Side-chain swaps in a minibinder against a RidA family protein

The target was a RidA family protein from Actinomycetes.

Target sequence: MTDKTETAPTAPIDRINPEGLHSTPGYHHITVVEAGRTAYLSGQCPLDTSGEVVGKGDLDAQIDQVAANALTALNAVGAGPEHVVRSVIYVVSSDEEVLAKAWFRLNDSVIAPAFSTASTLLGVAQLGYPGQLIEVDLTAALPN

Starting binder sequence: SIANMTLKEAKKAYREAFLEYLRARKELGDGADYSEDEDYIRRLAERQQQLIQAGETEDDDNF

Predicted structure:
């Protein structure tokens, strides 16, 4: 019984940029998947295993912790970043450059493949944990 | 030239162009008109197209 291996093929993920919408630099406007098992991850926060926020005041450290936590959560259900079909990124900032740099760092992270599909990037006033600067919400289409 | 860029180089060039645009907008301030944006947007679109092309080429070469 090996149907949940990390290398198992998933249902095809169709990434679509229709001609009526602008070109995108890596993400896609639309992700289409066949019916199957879907994992809805809770927003991943930059907490360590003891529940403390890592790298208060350090967005880059928090991005790296969130990416590691998201990878752990995906692996727990037999998925990887390549199975992610939707992402939402929340960054505590009103500075467009901070948002752009966060996006770039996520696209260079251990979960980089997650950001080739449908995605939303938002600046927000605050997140739920004291000192938290980033949260990443992922949806994955699981292999059978 | 840019036409011969690797994926890594194309990513860097795109990101630099994007940050240059954001910094230019910041210097103009909120509420400034967008009349000077066309040149930045054109340059950004060129870098984006090169990035897409570099990704397709390296995917073909690697797979």
């Amino acid at each position: 019984m090996t149907d949940k291996t990390e290398t198992a093929p998933t249902a095809p993920i169709d990434r679509i940029n229709p001609e009526g919408l602008h070109s995108t630099p890596g993400y896609h406007h639309i992700t289409v998947v066949e019916a199957g098992r879907t994992a809805y991850l809770s927003g991943q926060c930059p907490l360590d295993t003891s529940g403390e926020v890592v790298g208060k005041g350090d967005l880059d450290a928090q991005i790296d912790q969130v990416a590691a936590n998201a990878l752990t959560a995906l692996n727990a259900v037999g998925a990887g970043p390549e199975h992610v079909v939707r992402s939402v990124i929340y960054v505590v900032s009103s500075d467009e450059e901070v948002l752009a740099k966060a996006w770039f760092r996520l696209n260079d992270s251990v979960i980089a493949p997650a950001f080739s599909t449908a995605s939303t990037l938002l600046g927000v006033a605050q997140l739920g944990y004291p000192g938290q600067l980033i949260e990443v919400d992922l949806t994955a289409a699981l292999p059978n | 030239s840019i036409a011969n860029m690797t994926l890594k180089e194309a990513k860097k060039a795109y990101r630099e162009a994007f940050l240059e645009y954001l910094r230019a907008r910041k210097e103009l301030g909120d509420g400034a008109d967008y009349s000077e944006d066309e040149d930045y947007i054109r340059r950004l679109a060129e870098r984006q197209q090169q990035l897409i092309q570099a990704g397709e080429t390296e995917d073909d070469d690697n797979f």

All structures and binding outcomes described here were computed, and none was measured in an experiment.

(1) The predicted effect of L19->K/R23->K on binding was strongly unfavorable relative to the starting design. In the binder's first helix, L19 had rested against target E97, K101 and F104, while R23 formed a salt bridge with target E97. The candidate could not be placed reliably on the target. A charge in place of a hydrophobic contact may have been costly, but neither swap was tested alone.

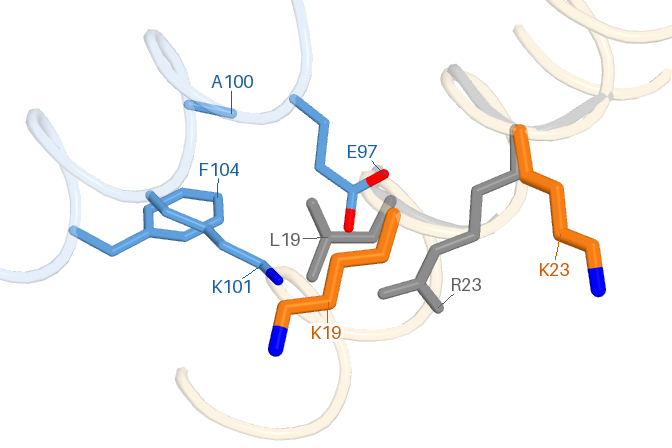
L19->K/R23->K laid onto the earlier pose, with old side chains in gray, new ones in orange and target E97, A100, K101 and F104 in blue. Throughout, dashed lines are the polar contacts of just the one model drawn; the text goes by what most predictions agree on, which may be fewer bonds.

(2) According to the prediction, L51->V made the binder about as good at holding the target, and the starting design was retained. Leucine, in the second helix, had touched target P25, whereas the shorter valine made no lasting contact. That interaction therefore appeared dispensable.

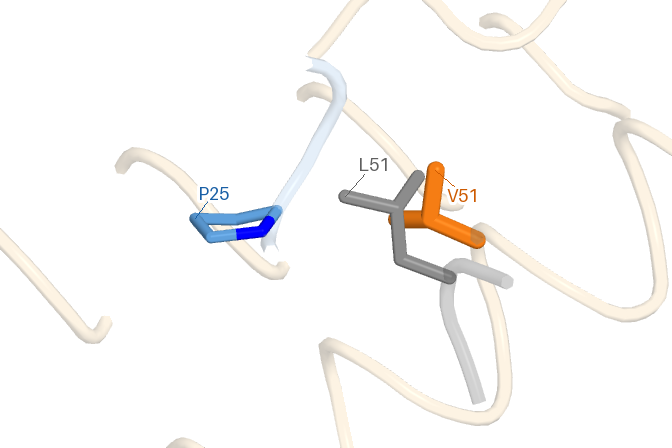
L51->V beside target P25.

(3) Compared with the running best, Q49->E produced much tighter predicted binding and was carried forward. The second-helix glutamine had lacked a stable partner, but glutamate hydrogen-bonded to target N17, S23 and the backbone of T24. Its carboxylate probably suited the hydrogen-bond donors in this loop. The pose also shifted: binder K11 and R25 gained salt bridges to target D108 and E96, respectively, and binder A45 met target P25, while binder L19 left target E97 and binder Q48 lost a hydrogen bond.

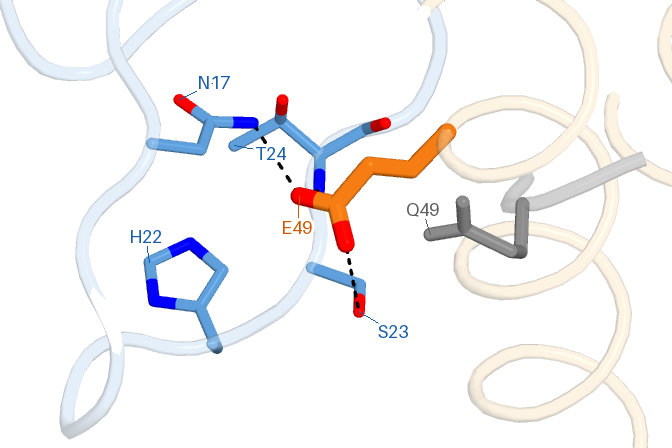
Q49->E near target N17, H22, S23 and T24, with the old binder laid onto the new pose.

(4) The R23->E/A45->K swaps severely compromised predicted affinity. Binder position 23 lost its salt bridge to target E97, and position 45, in the second helix, lost contact with target P25. The binder moved, also breaking the bond from its E49 to target N17. Repulsion between the new glutamate and target E97 was plausible, although the lysine may have contributed as well.

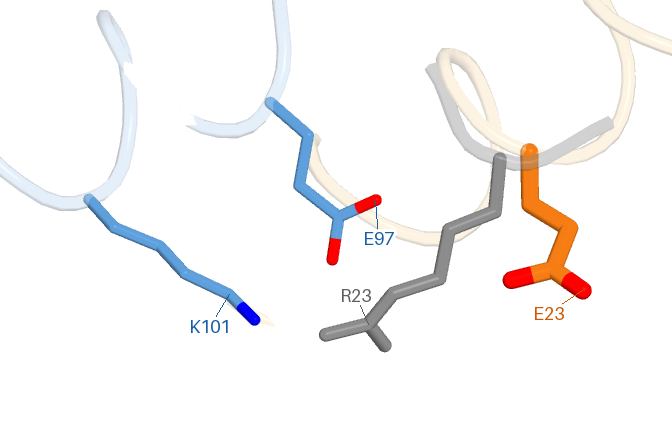
R23->E beside target E97 and K101.

(5) Under K11->R/R15->Q, both in the first helix, modelled binding was impaired. Arginine at binder position 11 maintained the salt bridge to target D108, whereas glutamine at 15 stayed against target F104 but could not pair ionically with D108. That loss was a likely cause, despite a new bridge from binder K12, but the pairing of swaps and other lost contacts left it uncertain.

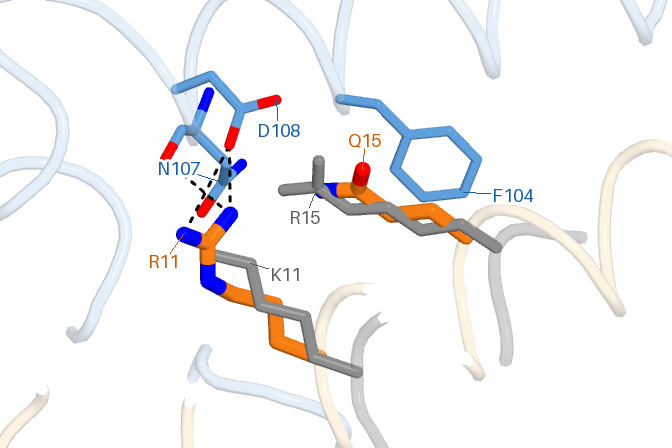
K11->R/R15->Q with target F104, N107 and D108.

(6) Following Q48->M/F63->L, the target was expected to be bound better than by the running best, and both swaps were kept. Methionine, like the second-helix glutamine before it, lay against target P25, and may have better matched that nonpolar ring. Binder position 63, in a loop, had no persistent target contact in either form. No new contact accounted for the gain, and neither swap could be credited separately.

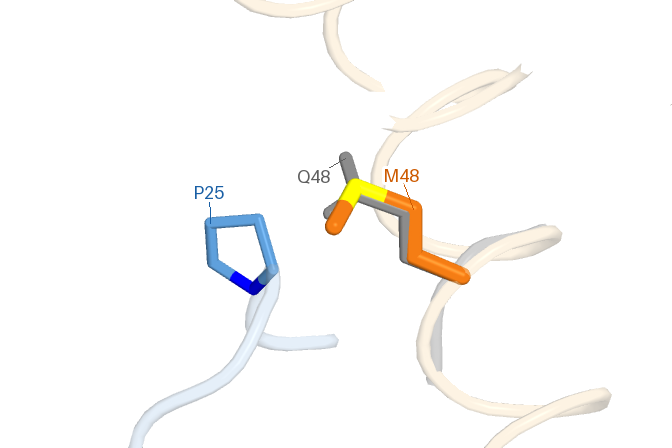
Q48->M beside target P25.

(7) The computed effect of A45->D on binding was strongly unfavorable. Alanine had only grazed target S23, T24 and P25. Aspartate settled against S23, but binder E46 and M48 lost their packing and binder E49 lost its hydrogen bond to target N17. Another negative charge near the binder's two glutamates may have disturbed their fit to the loop.

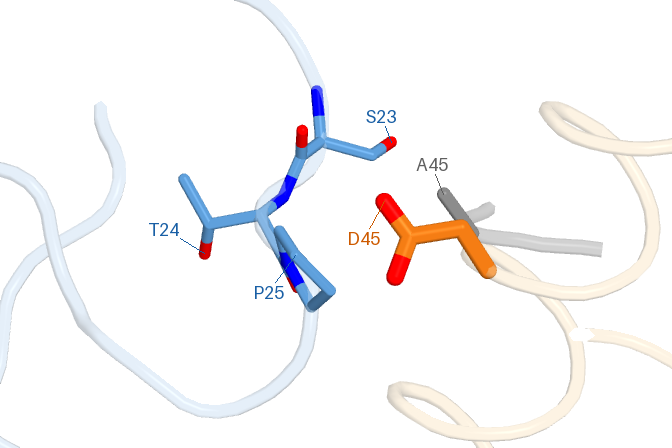
A45->D with target S23, T24 and P25.

(8) According to the prediction, E46->N left the binder neither better nor worse at holding the target, and it was not adopted. The second-helix glutamate had leaned on target S23, and asparagine hydrogen-bonded to that residue instead. A negative charge thus seemed unnecessary here.

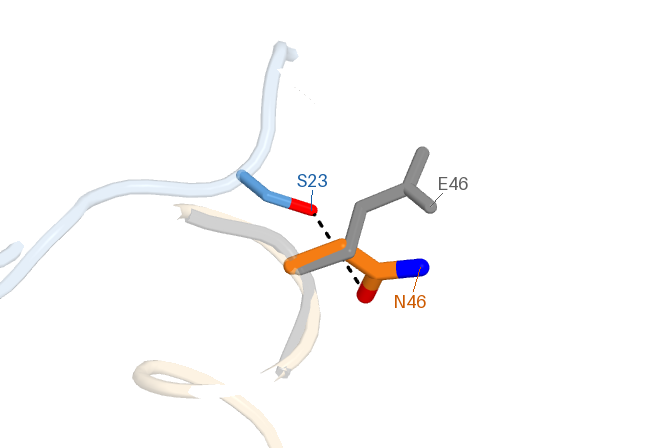
E46->N beside target S23.

(9) Relative to the running best, Y14->V produced much looser predicted binding. Both first-helix side chains contacted target P25, but with valine, binder A45 came against the loop and binder E49 lost its bond to the backbone of target T24. The large tyrosine ring may have set a spacing that valine could not maintain.

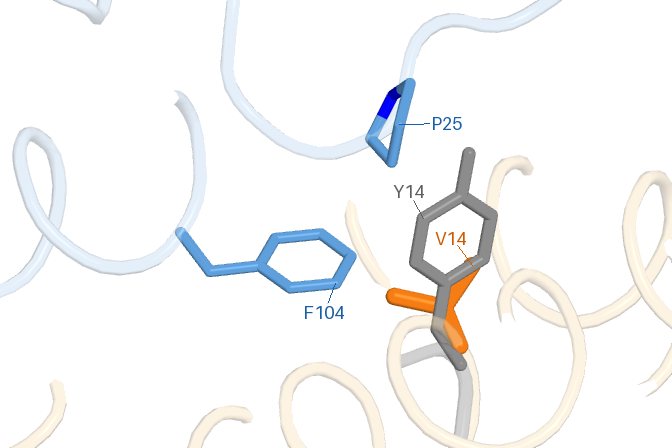
Y14->V with target P25 and F104.

(10) The R15->Y swap compromised predicted affinity. Tyrosine preserved the contact with target F104 but gave up the salt bridge to target D108, and a new hydrogen bond from binder K11 to the backbone of target N107 did not compensate. Together with the earlier glutamine candidate, this suggested that position 15 needed positive charge as well as packing.

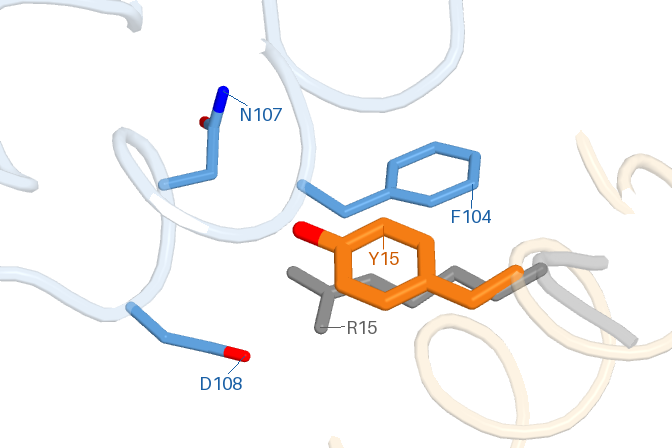
R15->Y with target F104, N107 and D108.

(11) Under A45->M, modelled binding was preserved, and the running best kept its alanine. Methionine lay against target S23 and P25, which alanine had merely brushed, yet the added contact brought no clear benefit. Size alone was therefore unlikely to explain the result with aspartate.

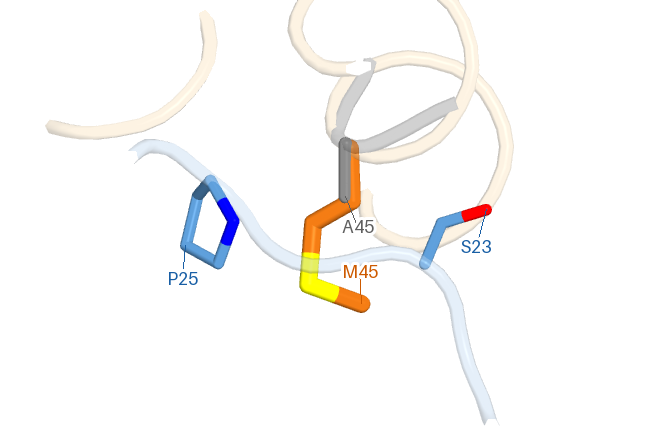
A45->M beside target S23 and P25.

(12) Following F18->Y/D37->L, the target was expected to be bound about as well as by the running best, and neither swap was kept. Either aromatic ring at position 18, in the binder's first helix, rested on target A100, so the added hydroxyl seemed tolerated. Position 37, in the second helix, had no regular target partner before or after.

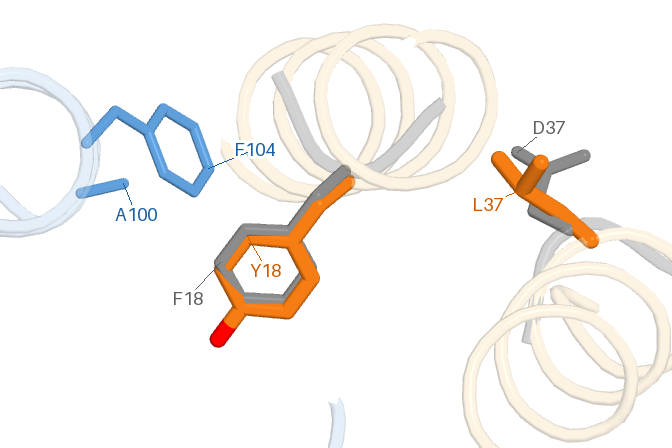
F18->Y/D37->L with target A100 and F104.

(13) The predicted effect of E46->Q on binding was essentially null, and glutamate stayed. Glutamine contacted target S23 just as the acid had, again suggesting that a neutral amide could serve at this position.

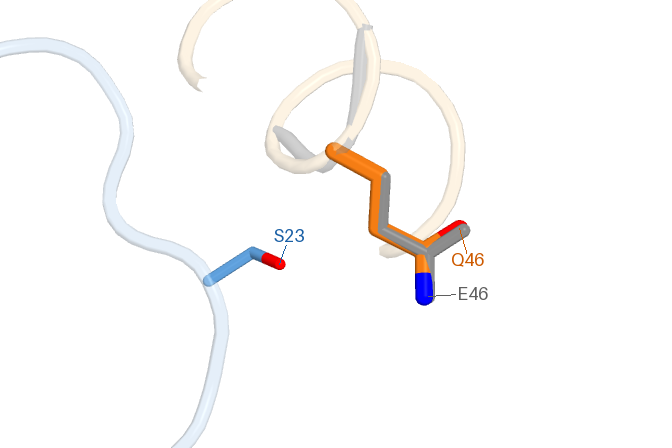
E46->Q beside target S23.

(14) According to the prediction, A45->H/E49->N made the binder far worse at holding the target. Histidine engaged target S23, T24 and P25 more fully than alanine and bonded to the T24 backbone. The shorter asparagine, however, made none of glutamate's hydrogen bonds, and binder E46 and M48 lost their packing. Removing the glutamate probably mattered, although the histidine could have shared responsibility.

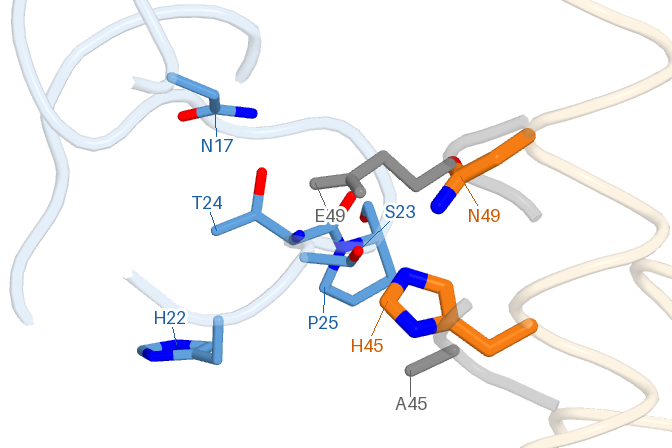
A45->H/E49->N with target N17, H22, S23, T24 and P25.

(15) Compared with the running best, E46->Y/E49->R produced looser predicted binding. Tyrosine retained the contact with target S23. Arginine bonded to the backbone of target N17 and formed a salt bridge with target E19, but lacked glutamate's hydrogen bonds to target S23 and T24. The new interactions seemed a poorer substitute, though the two swaps were not separated.

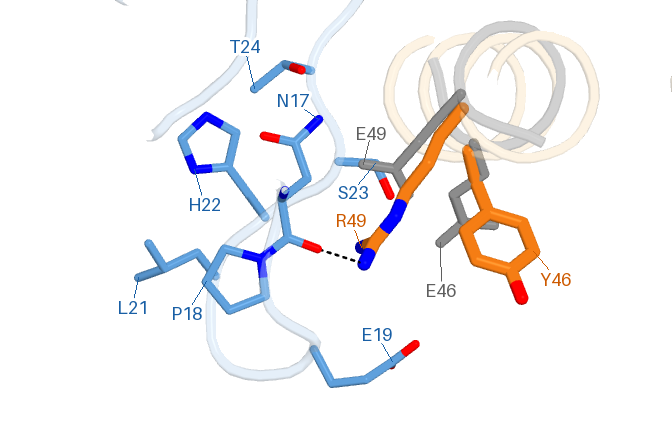
E46->Y/E49->R with target residues including N17, E19, S23 and T24.

(16) The Y14->M swap severely compromised predicted affinity. Methionine reached target F104 as well as P25, but the binder shifted. Its K11 and R15 lost their salt bridges to target D108, and its E49 lost the bond to target T24. As with valine, hydrophobic contact apparently could not replace the shape of tyrosine.

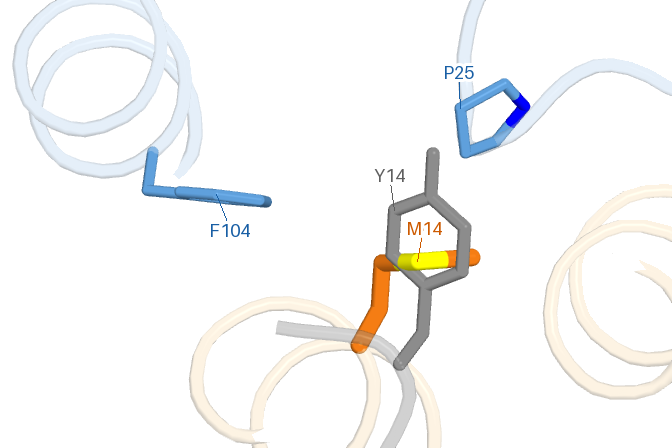
Y14->M with target P25 and F104.

(17) Under K11->R/Y14->K, modelled binding was greatly impaired. Binder K11 had paired with target D108 and binder Y14 had rested on target P25, but no dependable structure of the new complex emerged. Because arginine at 11 had previously kept its bridge and the other replacements at 14 had fared badly, loss of tyrosine was the likelier cause.

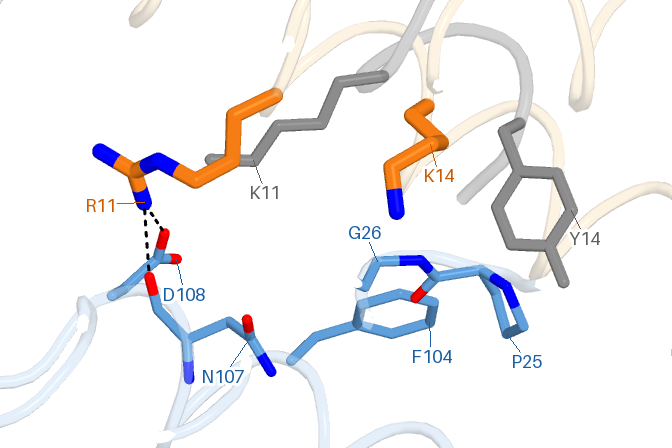
K11->R/Y14->K with target P25, G26, F104, N107 and D108.

The best design overall was candidate 6, which carried Q48->M/Q49->E/F63->L. Its interface was modelled with confidence, and it was predicted to bind far better than the starting design.

Final binder sequence: SIANMTLKEAKKAYREAFLEYLRARKELGDGADYSEDEDYIRRLAERMEQLIQAGETEDDDNL

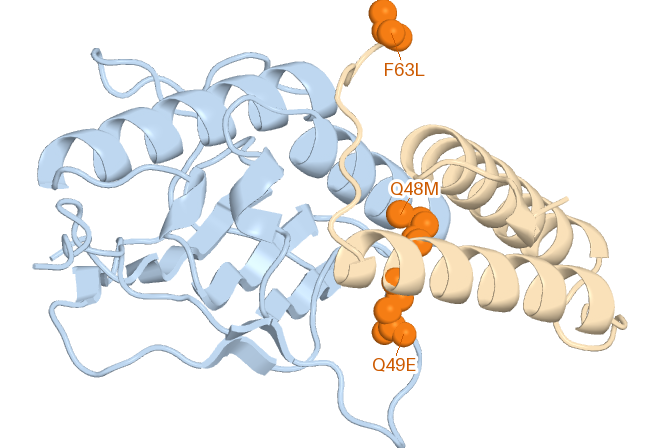
The final complex, with the target in pale blue, the binder in pale orange and side chains that differ from the start as orange spheres.

The predictions favored a binder that engaged two regions of the target. At the loop spanning target N17 to P25, they favored glutamate at binder position 49 for hydrogen bonding and tyrosine at 14 against the proline. Methionine at 48 also met the proline, although its benefit was seen only together with leucine at 63. Along the target helix, they favored arginine at binder position 15, which combined packing against target F104 with a salt bridge to D108. The best design also retained hydrophobic binder residues F18, L19 and L22 along that helix, and basic K11, R23 and K26 opposite the target's acids, though none of these was varied alone.

Binder position 46 accepted neutral amides, 51 accepted valine and 45 accepted methionine, all without predicted gain. The predictions disfavored aspartate at 45, replacing the tyrosine at 14 and removing the charge at 15. On the less direct evidence of paired swaps, they also disfavored lysine at 19, an acid at 23, and asparagine or arginine at 49.